Editing a nanobody against a DUF3244 protein from Bacteroides eggerthii

The starting design was a nanobody that lay across the strands of its target, a DUF3244 domain-containing protein from Bacteroides eggerthii, and touched it with all three CDR loops. Every structure described here was a computed model, and every outcome was predicted from such models rather than measured.

Target sequence: MADTRSSPAILITQDNNIIYIYTDSPIQNIKITVKDETGNLVYSEYITNIYNRYPIFINNAESGIYMINLTINYTFQYYGIFDINE

Starting nanobody sequence: DVQLVESGGGSVQAGGSLRLSCAASGRTSSILDMAWFRQAPGKEREFVVAIFLVSGQTSYADSVKGRFTISVDNAKDTVYLQMNSLKPEDTAVYYCAAEDLRKWSSPPYDYWGLGTQVTVSS

Predicted starting complex, target first:
Amino acid sequence: MADTRSSPAILITQDNNIIYIYTDSPIQNIKITVKDETGNLVYSEYITNIYNRYPIFINNAESGIYMINLTINYTFQYYGIFDINE
Amino acid sequence: DVQLVESGGGSVQAGGSLRLSCAASGRTSSILDMAWFRQAPGKEREFVVAIFLVSGQTSYADSVKGRFTISVDNAKDTVYLQMNSLKPEDTAVYYCAAEDLRKWSSPPYDYWGLGTQVTVSS
């Protein structure tokens, strides 16, 4: 029996204040949030129909630790922690 | 914590309209977004619509685009779902959900209401 409802592979990479979300298949709906270490929201977006690479620009962010959270198709949740230096 | 109470459900004929409300109470100042989900008998719960309370950006499921509109009051603790051009397929229990900014990691939404029944007859 073939599984036609698998979650897509998600890779998150960083280039200082730019976060790249990579997908290996089209994703219809993503909720993206980024919070600093005290829980303050620094980025939020609903996006649709992304594939391959999506850049997030975290402008004017202070140096420190941040958490990114992705909710894929309102069901699958992924998160990462990254460090902005400067 | 946060409590969510839905209201406004009921029965209506196909083509009709209903307006749902979800009132949030408690520690509501840290709510990031609020959403509506629905669950029909024998089916999995499905996403309907969400709104970020500060930015006002919305996201709708394809099945309701153009028919449903989410809005939020000025205090940003009550959301409304205007449902127009209702179809029998919209029959479900509608649940309000909210995500809390103070939490680092959680299921897609932290708080859920008990739901309100919407029945659309043909």

The interface centred on the target's Lys31 and Tyr46. Lys31 formed salt bridges with the binder's Asp33 and Glu99 and a hydrogen bond with its Tyr109. Tyr46 was surrounded by the binder's Asp33 and by Ala50, Ile51, Phe52, Gln57 and Ser59 of CDR2. From CDR3, Leu101, Trp104 and Pro108 added nonpolar contacts. This design was the first running best.

The first variant changed Gln57 to Ser, Thr58 to Pro and Pro107 to Asn, and was predicted to diminish binding greatly. Gln57 had rested against the target's Tyr46 and hydrogen-bonded to its backbone, while the other two residues only grazed the target. The variant could not be placed reliably. Serine may have been too short to keep the bond, and proline may have distorted CDR2.

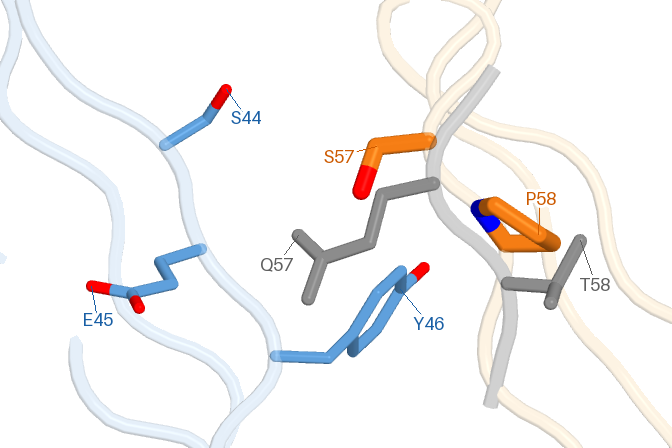
Gln57 to Ser and Thr58 to Pro near target Ser44, Glu45 and Tyr46, with old side chains gray, new ones orange and target residues blue. Dashes in these pictures mark polar contacts in a single prediction; the text follows the consensus of the predictions, so the two can differ.

The second variant, Leu101 to Phe with Pro108 to Ile, came out far behind in the prediction. Leu101 had lain against the target's Lys35 and Leu41, with a backbone hydrogen bond to Lys35, and Pro108 had covered the target's Thr71 and Thr75. No dependable model showed the new contacts, but a rigid aromatic ring may have fitted poorly where leucine sat.

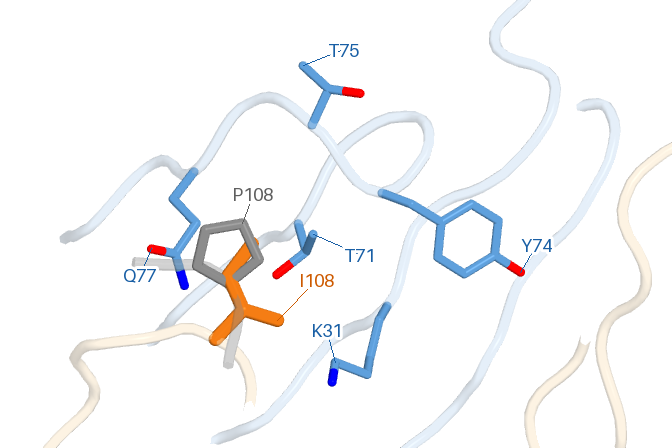
Pro108 to Ile beside target Thr71, Tyr74, Thr75 and Gln77.

The third variant combined Phe52 to Asn, Pro107 to Leu and Tyr109 to Ser, and underperformed badly in silico. Phe52 had spanned the target's Lys31, Ser44, Glu45 and Tyr46, and Tyr109 had bonded to Lys31. With both rings replaced by small polar groups, no clear docking emerged, plausibly because too much packing surface was gone.

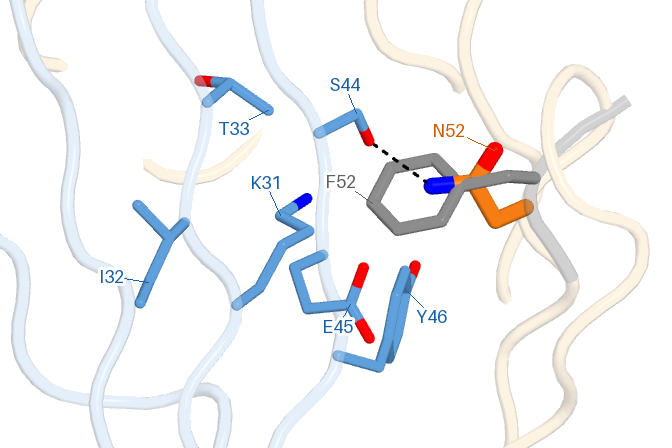
Phe52 to Asn beside target Lys31, Ser44, Glu45 and Tyr46.

Changing Leu32 to Phe, Asp33 to Gly and Ser105 to Leu was expected to reduce affinity sharply. In CDR1, Leu32 had touched the target's Thr33 and Leu41, while Asp33 had engaged both Lys31 and Tyr46. Ser105 of CDR3 had only brushed the target's Tyr79. The new arrangement was uncertain, but glycine could supply neither aspartate's charge nor its side-chain hydrogen bonds, a likely part of the cost.

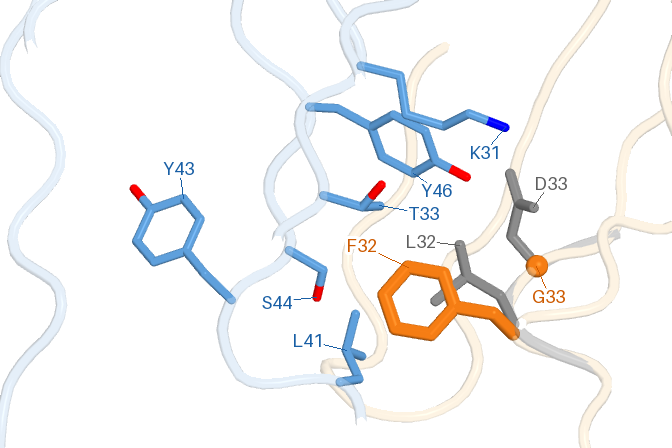
Leu32 to Phe and Asp33 to Gly, overlaid on the earlier pose, with target Lys31, Thr33, Leu41 and Tyr46.

A variant with Ser105 to Ile and Pro108 to Leu came out about level with the running best in the prediction. Ile105 now leaned on the target's Tyr79. Leu108 kept the contact with target Thr71 and exchanged Thr75 for Gln77, to which it also made a backbone hydrogen bond. Elsewhere, the binder's Ile51 lost its backbone bond to Tyr46. Gains and losses may have cancelled, and neither edit was kept.

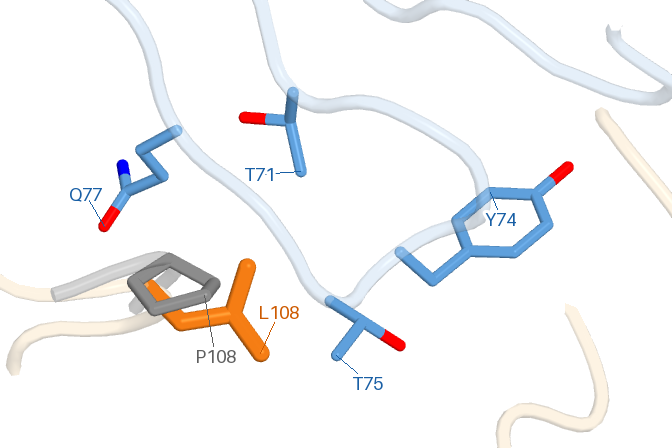
Pro108 to Leu beside target Thr71, Tyr74, Thr75 and Gln77.

Ser59 to Ala together with Asp100 to Trp was predicted to diminish binding severely. Ser59 had touched the target's Tyr46 and hydrogen-bonded to its Tyr74, whereas Asp100 had no consistent partner on the target. The model did not settle on a placement. Loss of the serine hydroxyl could have been responsible, as could a bulky tryptophan reshaping CDR3.

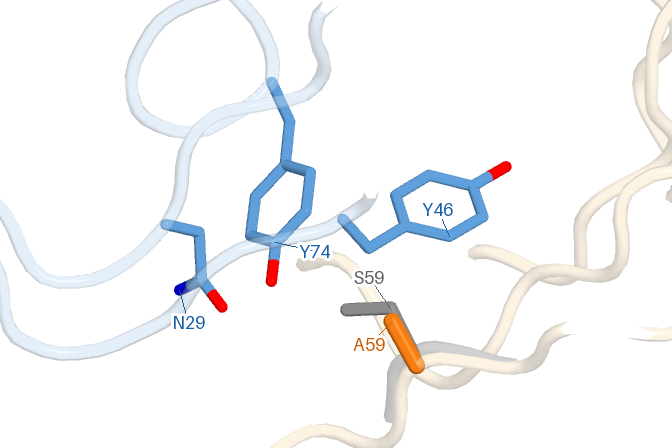
Ser59 to Ala near target Asn29, Tyr46 and Tyr74.

The seventh variant paired Leu101 to Phe with Pro108 to Leu and fell far behind in the prediction. It had no trustworthy fit in which to trace the old contacts. Because Leu108 had been tolerated alongside Ile105, suspicion fell on Phe101, whose ring may have crowded the target's Lys35 and Leu41.

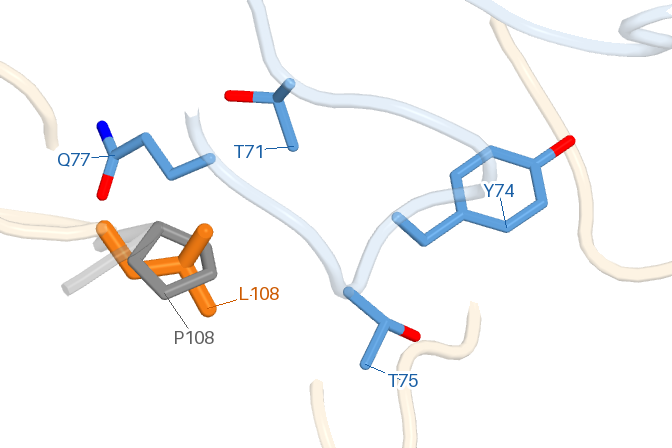
Pro108 to Leu with target Thr71, Tyr74, Thr75 and Gln77.

Next, Thr58 to Trp with Leu101 to Phe underperformed heavily in silico. Thr58 had made only glancing contact with the target's Tyr46, and the new side chains could not be located with confidence. Phe101 had now accompanied a large decline with three different partners, which strengthened the case against it without isolating it.

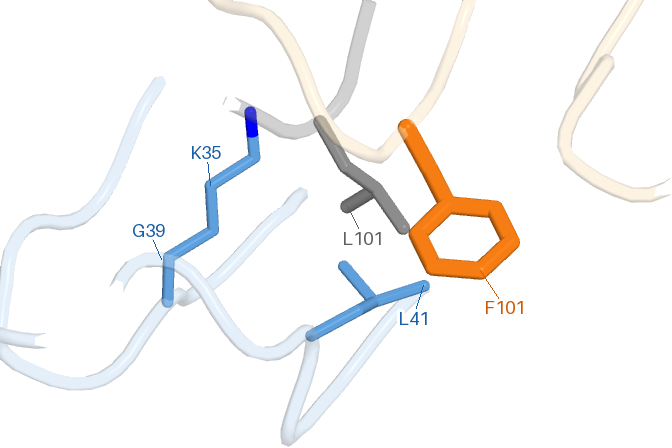
Leu101 to Phe beside target Lys35, Gly39 and Leu41.

The ninth variant, Phe52 to Asn with Leu101 to Lys, was expected to reduce affinity greatly. It removed two hydrophobic side chains that had rested on the target, and yielded no convincing complex. Lysine at binder position 101 might also have been repelled by the target's Lys35.

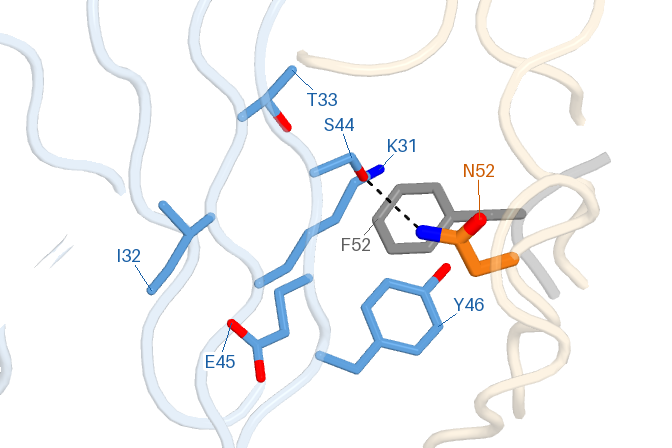
Phe52 to Asn with target Lys31, Thr33, Ser44, Glu45 and Tyr46.

With Asp33 to Leu and Ala50 to Asn, the design came out far behind in the prediction. Its position on the target was unresolved. Leucine resembled aspartate in shape but could not pair with the charge of target Lys31, and asparagine may have been too large for the space where Ala50 had met target Tyr46.

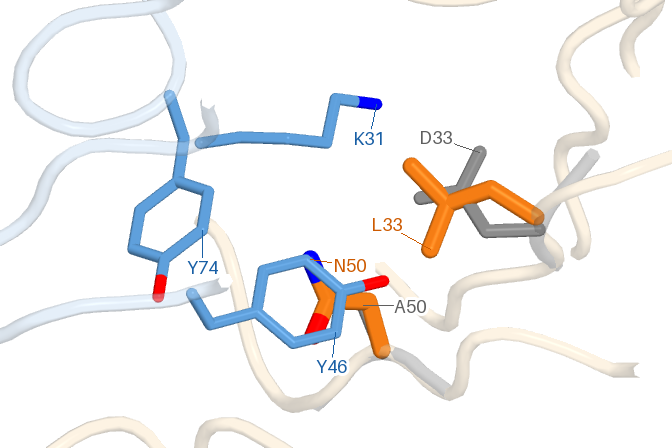
Asp33 to Leu and Ala50 to Asn, overlaid on the earlier pose, with target Lys31, Tyr46 and Tyr74.

Changing Leu101 to Gln and Tyr109 to Trp was predicted to diminish binding steeply. No reliable structure resulted. Polar glutamine was probably a poorer partner than leucine for the target's Leu41, and tryptophan may not have fitted where tyrosine had approached the target's Lys31.

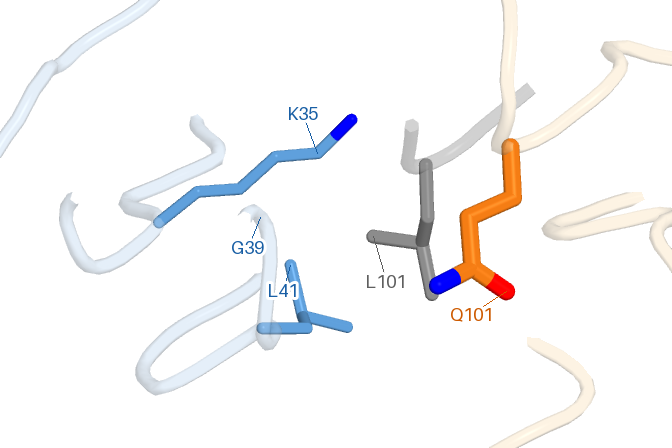
Leu101 to Gln beside target Lys35, Gly39 and Leu41.

The twelfth variant, Ile51 to Asp with Phe52 to Glu, underperformed by a wide margin in silico. The old pair had held the target's Tyr46 through a backbone bond and ring packing, while the new pair gave no credible docking. Two acids near the target's Glu45 could have caused repulsion, besides removing hydrophobic surface. The starting design remained the running best.

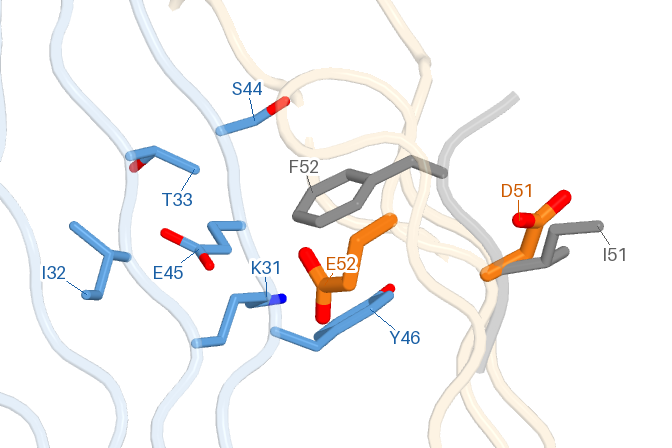
Ile51 to Asp and Phe52 to Glu, overlaid on the earlier pose, with target Lys31, Ser44, Glu45 and Tyr46.

The thirteenth variant, Leu32 to Tyr with Phe52 to Leu, was predicted to boost binding. Tyr32 kept contact with the target's Thr33 but left Leu41. Leu52 no longer reached the target's Lys31, yet still covered Ser44, Glu45 and Tyr46, suggesting that a hydrophobic side chain sufficed there without a ring. The binder's Trp104 gained contact with target Thr33, its Tyr109 switched hydrogen-bond partner from Lys31 to Tyr46, and its Ile51 lost the backbone bond to Tyr46. These mixed changes did not clearly explain the gain. Both edits were carried into the new running best.

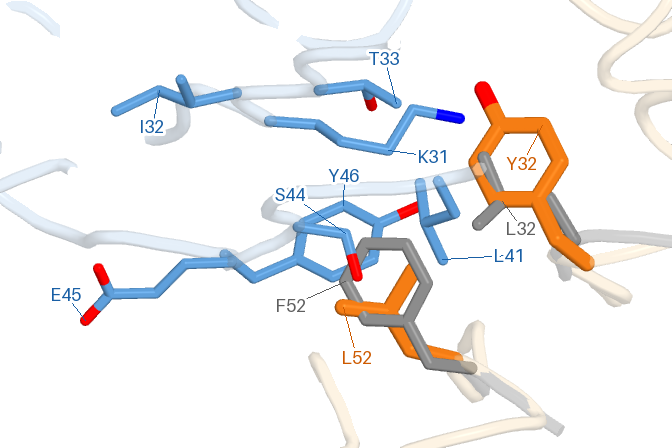
Leu32 to Tyr and Phe52 to Leu near target Thr33, Leu41, Ser44, Glu45 and Tyr46.

On that background, Tyr32 to Asn, Ser59 to Asn and Tyr109 to Phe together came out ahead in the prediction. Asn32 replaced ring packing with hydrogen bonds to the target's Thr33 and Ser44. Asn59 retained serine's contacts with target Tyr46 and Tyr74 and added a hydrogen bond to Asn29. Phe109, lacking a hydroxyl, gave up the bond to Tyr46 and settled against Tyr74. Elsewhere in the binder, Ile51 recovered its backbone bond and Asp33 gained packing against Lys31, while Leu101 stopped packing against Lys35. The amides probably suited their polar neighbours, though no edit could be credited alone. All three were kept in the running best.

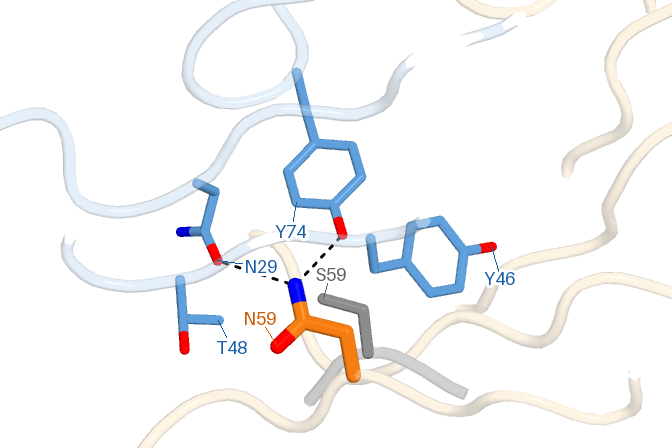
Ser59 to Asn near target Asn29, Tyr46, Thr48 and Tyr74.

Thr58 to Ile with Pro108 to Val was expected to reduce affinity sharply from that level. Ile58 lost threonine's faint contact with target Tyr46. Pro108 had by then touched the target's Thr71, Tyr74, Thr75 and Gln77, and valine kept all but Tyr74. Farther away, the hydrogen bonds from binder Asn32 to target Thr33 and from binder Ile51 to target Tyr46 vanished, as did the packing of Asp33 against Lys31. Modest local changes may thus have shifted the whole nanobody, and the edits were dropped.

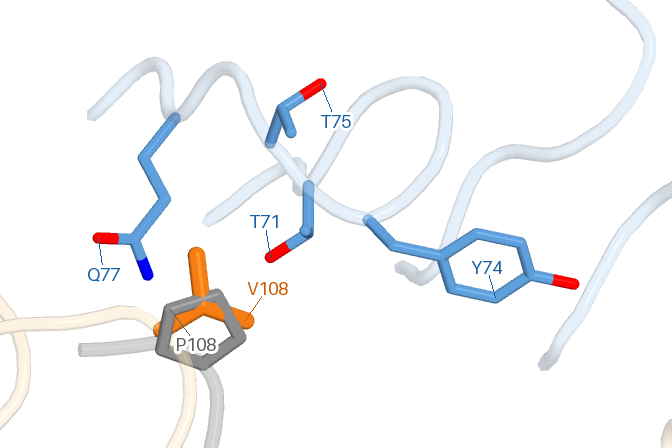
Pro108 to Val beside target Thr71, Tyr74, Thr75 and Gln77.

A variant with Asp33 to Ala, Ile51 to Thr and Asn59 to Ser greatly underperformed the running best in silico. Its placement was too uncertain to read. Alanine could not form the salt bridge to target Lys31, serine probably fell short of target Asn29, and threonine may have unsettled the backbone beside Tyr46. Since earlier designs had docked with Ser59, the other two edits were the likelier causes.

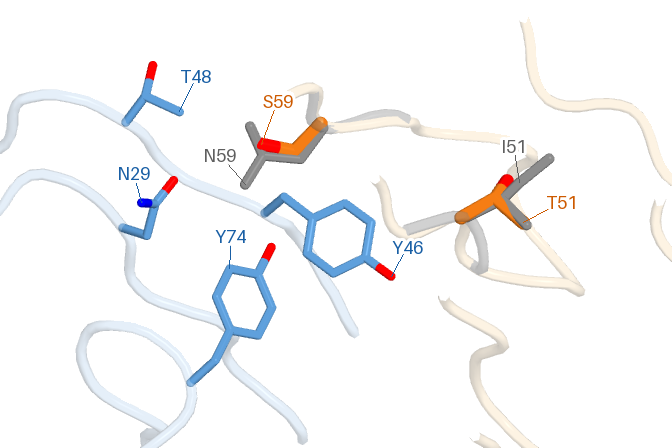
Asn59 to Ser and Ile51 to Thr, overlaid on the earlier pose, with target Asn29, Tyr46, Thr48 and Tyr74.

The best design overall was the fourteenth variant, which differed from the start by Leu32 to Asn, Phe52 to Leu, Ser59 to Asn and Tyr109 to Phe. It came out far ahead of the starting design in the prediction, with moderate confidence in its modelled interface.

Final nanobody sequence: DVQLVESGGGSVQAGGSLRLSCAASGRTSSINDMAWFRQAPGKEREFVVAILLVSGQTNYADSVKGRFTISVDNAKDTVYLQMNSLKPEDTAVYYCAAEDLRKWSSPPFDYWGLGTQVTVSS

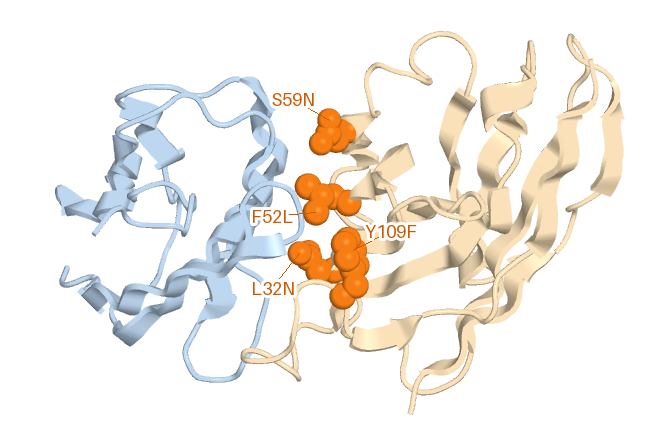
The final complex, with the target pale blue, the binder pale orange and the side chains that differ from the start as orange spheres.

For this target, the predictions favored a binder that met Lys31 with two acids, Asp33 and Glu99, and enclosed Tyr46 with a small Ala50, the Ile51 backbone, a hydrophobic Leu52 and a hydrogen-bonding Gln57. Around that core, the preferred combination placed amides at binder positions 32 and 59 and Phe109 against the target's Tyr74, alongside framework Phe37 and Phe47. CDR3 completed the surface, with Leu101 on target Leu41, Trp104 spread across the patch around target Met67 and Tyr79, and Pro108 on target Thr71 and its neighbours.

The predictions disfavored variants that removed the acid at binder position 33, made position 52 polar or charged, or replaced Leu101 with an aromatic, polar or charged residue. Variants that altered the binder's Thr58 also fared poorly, despite its marginal contact. Each of these edits came with others, so the cautions rested on recurring patterns rather than on isolated effects.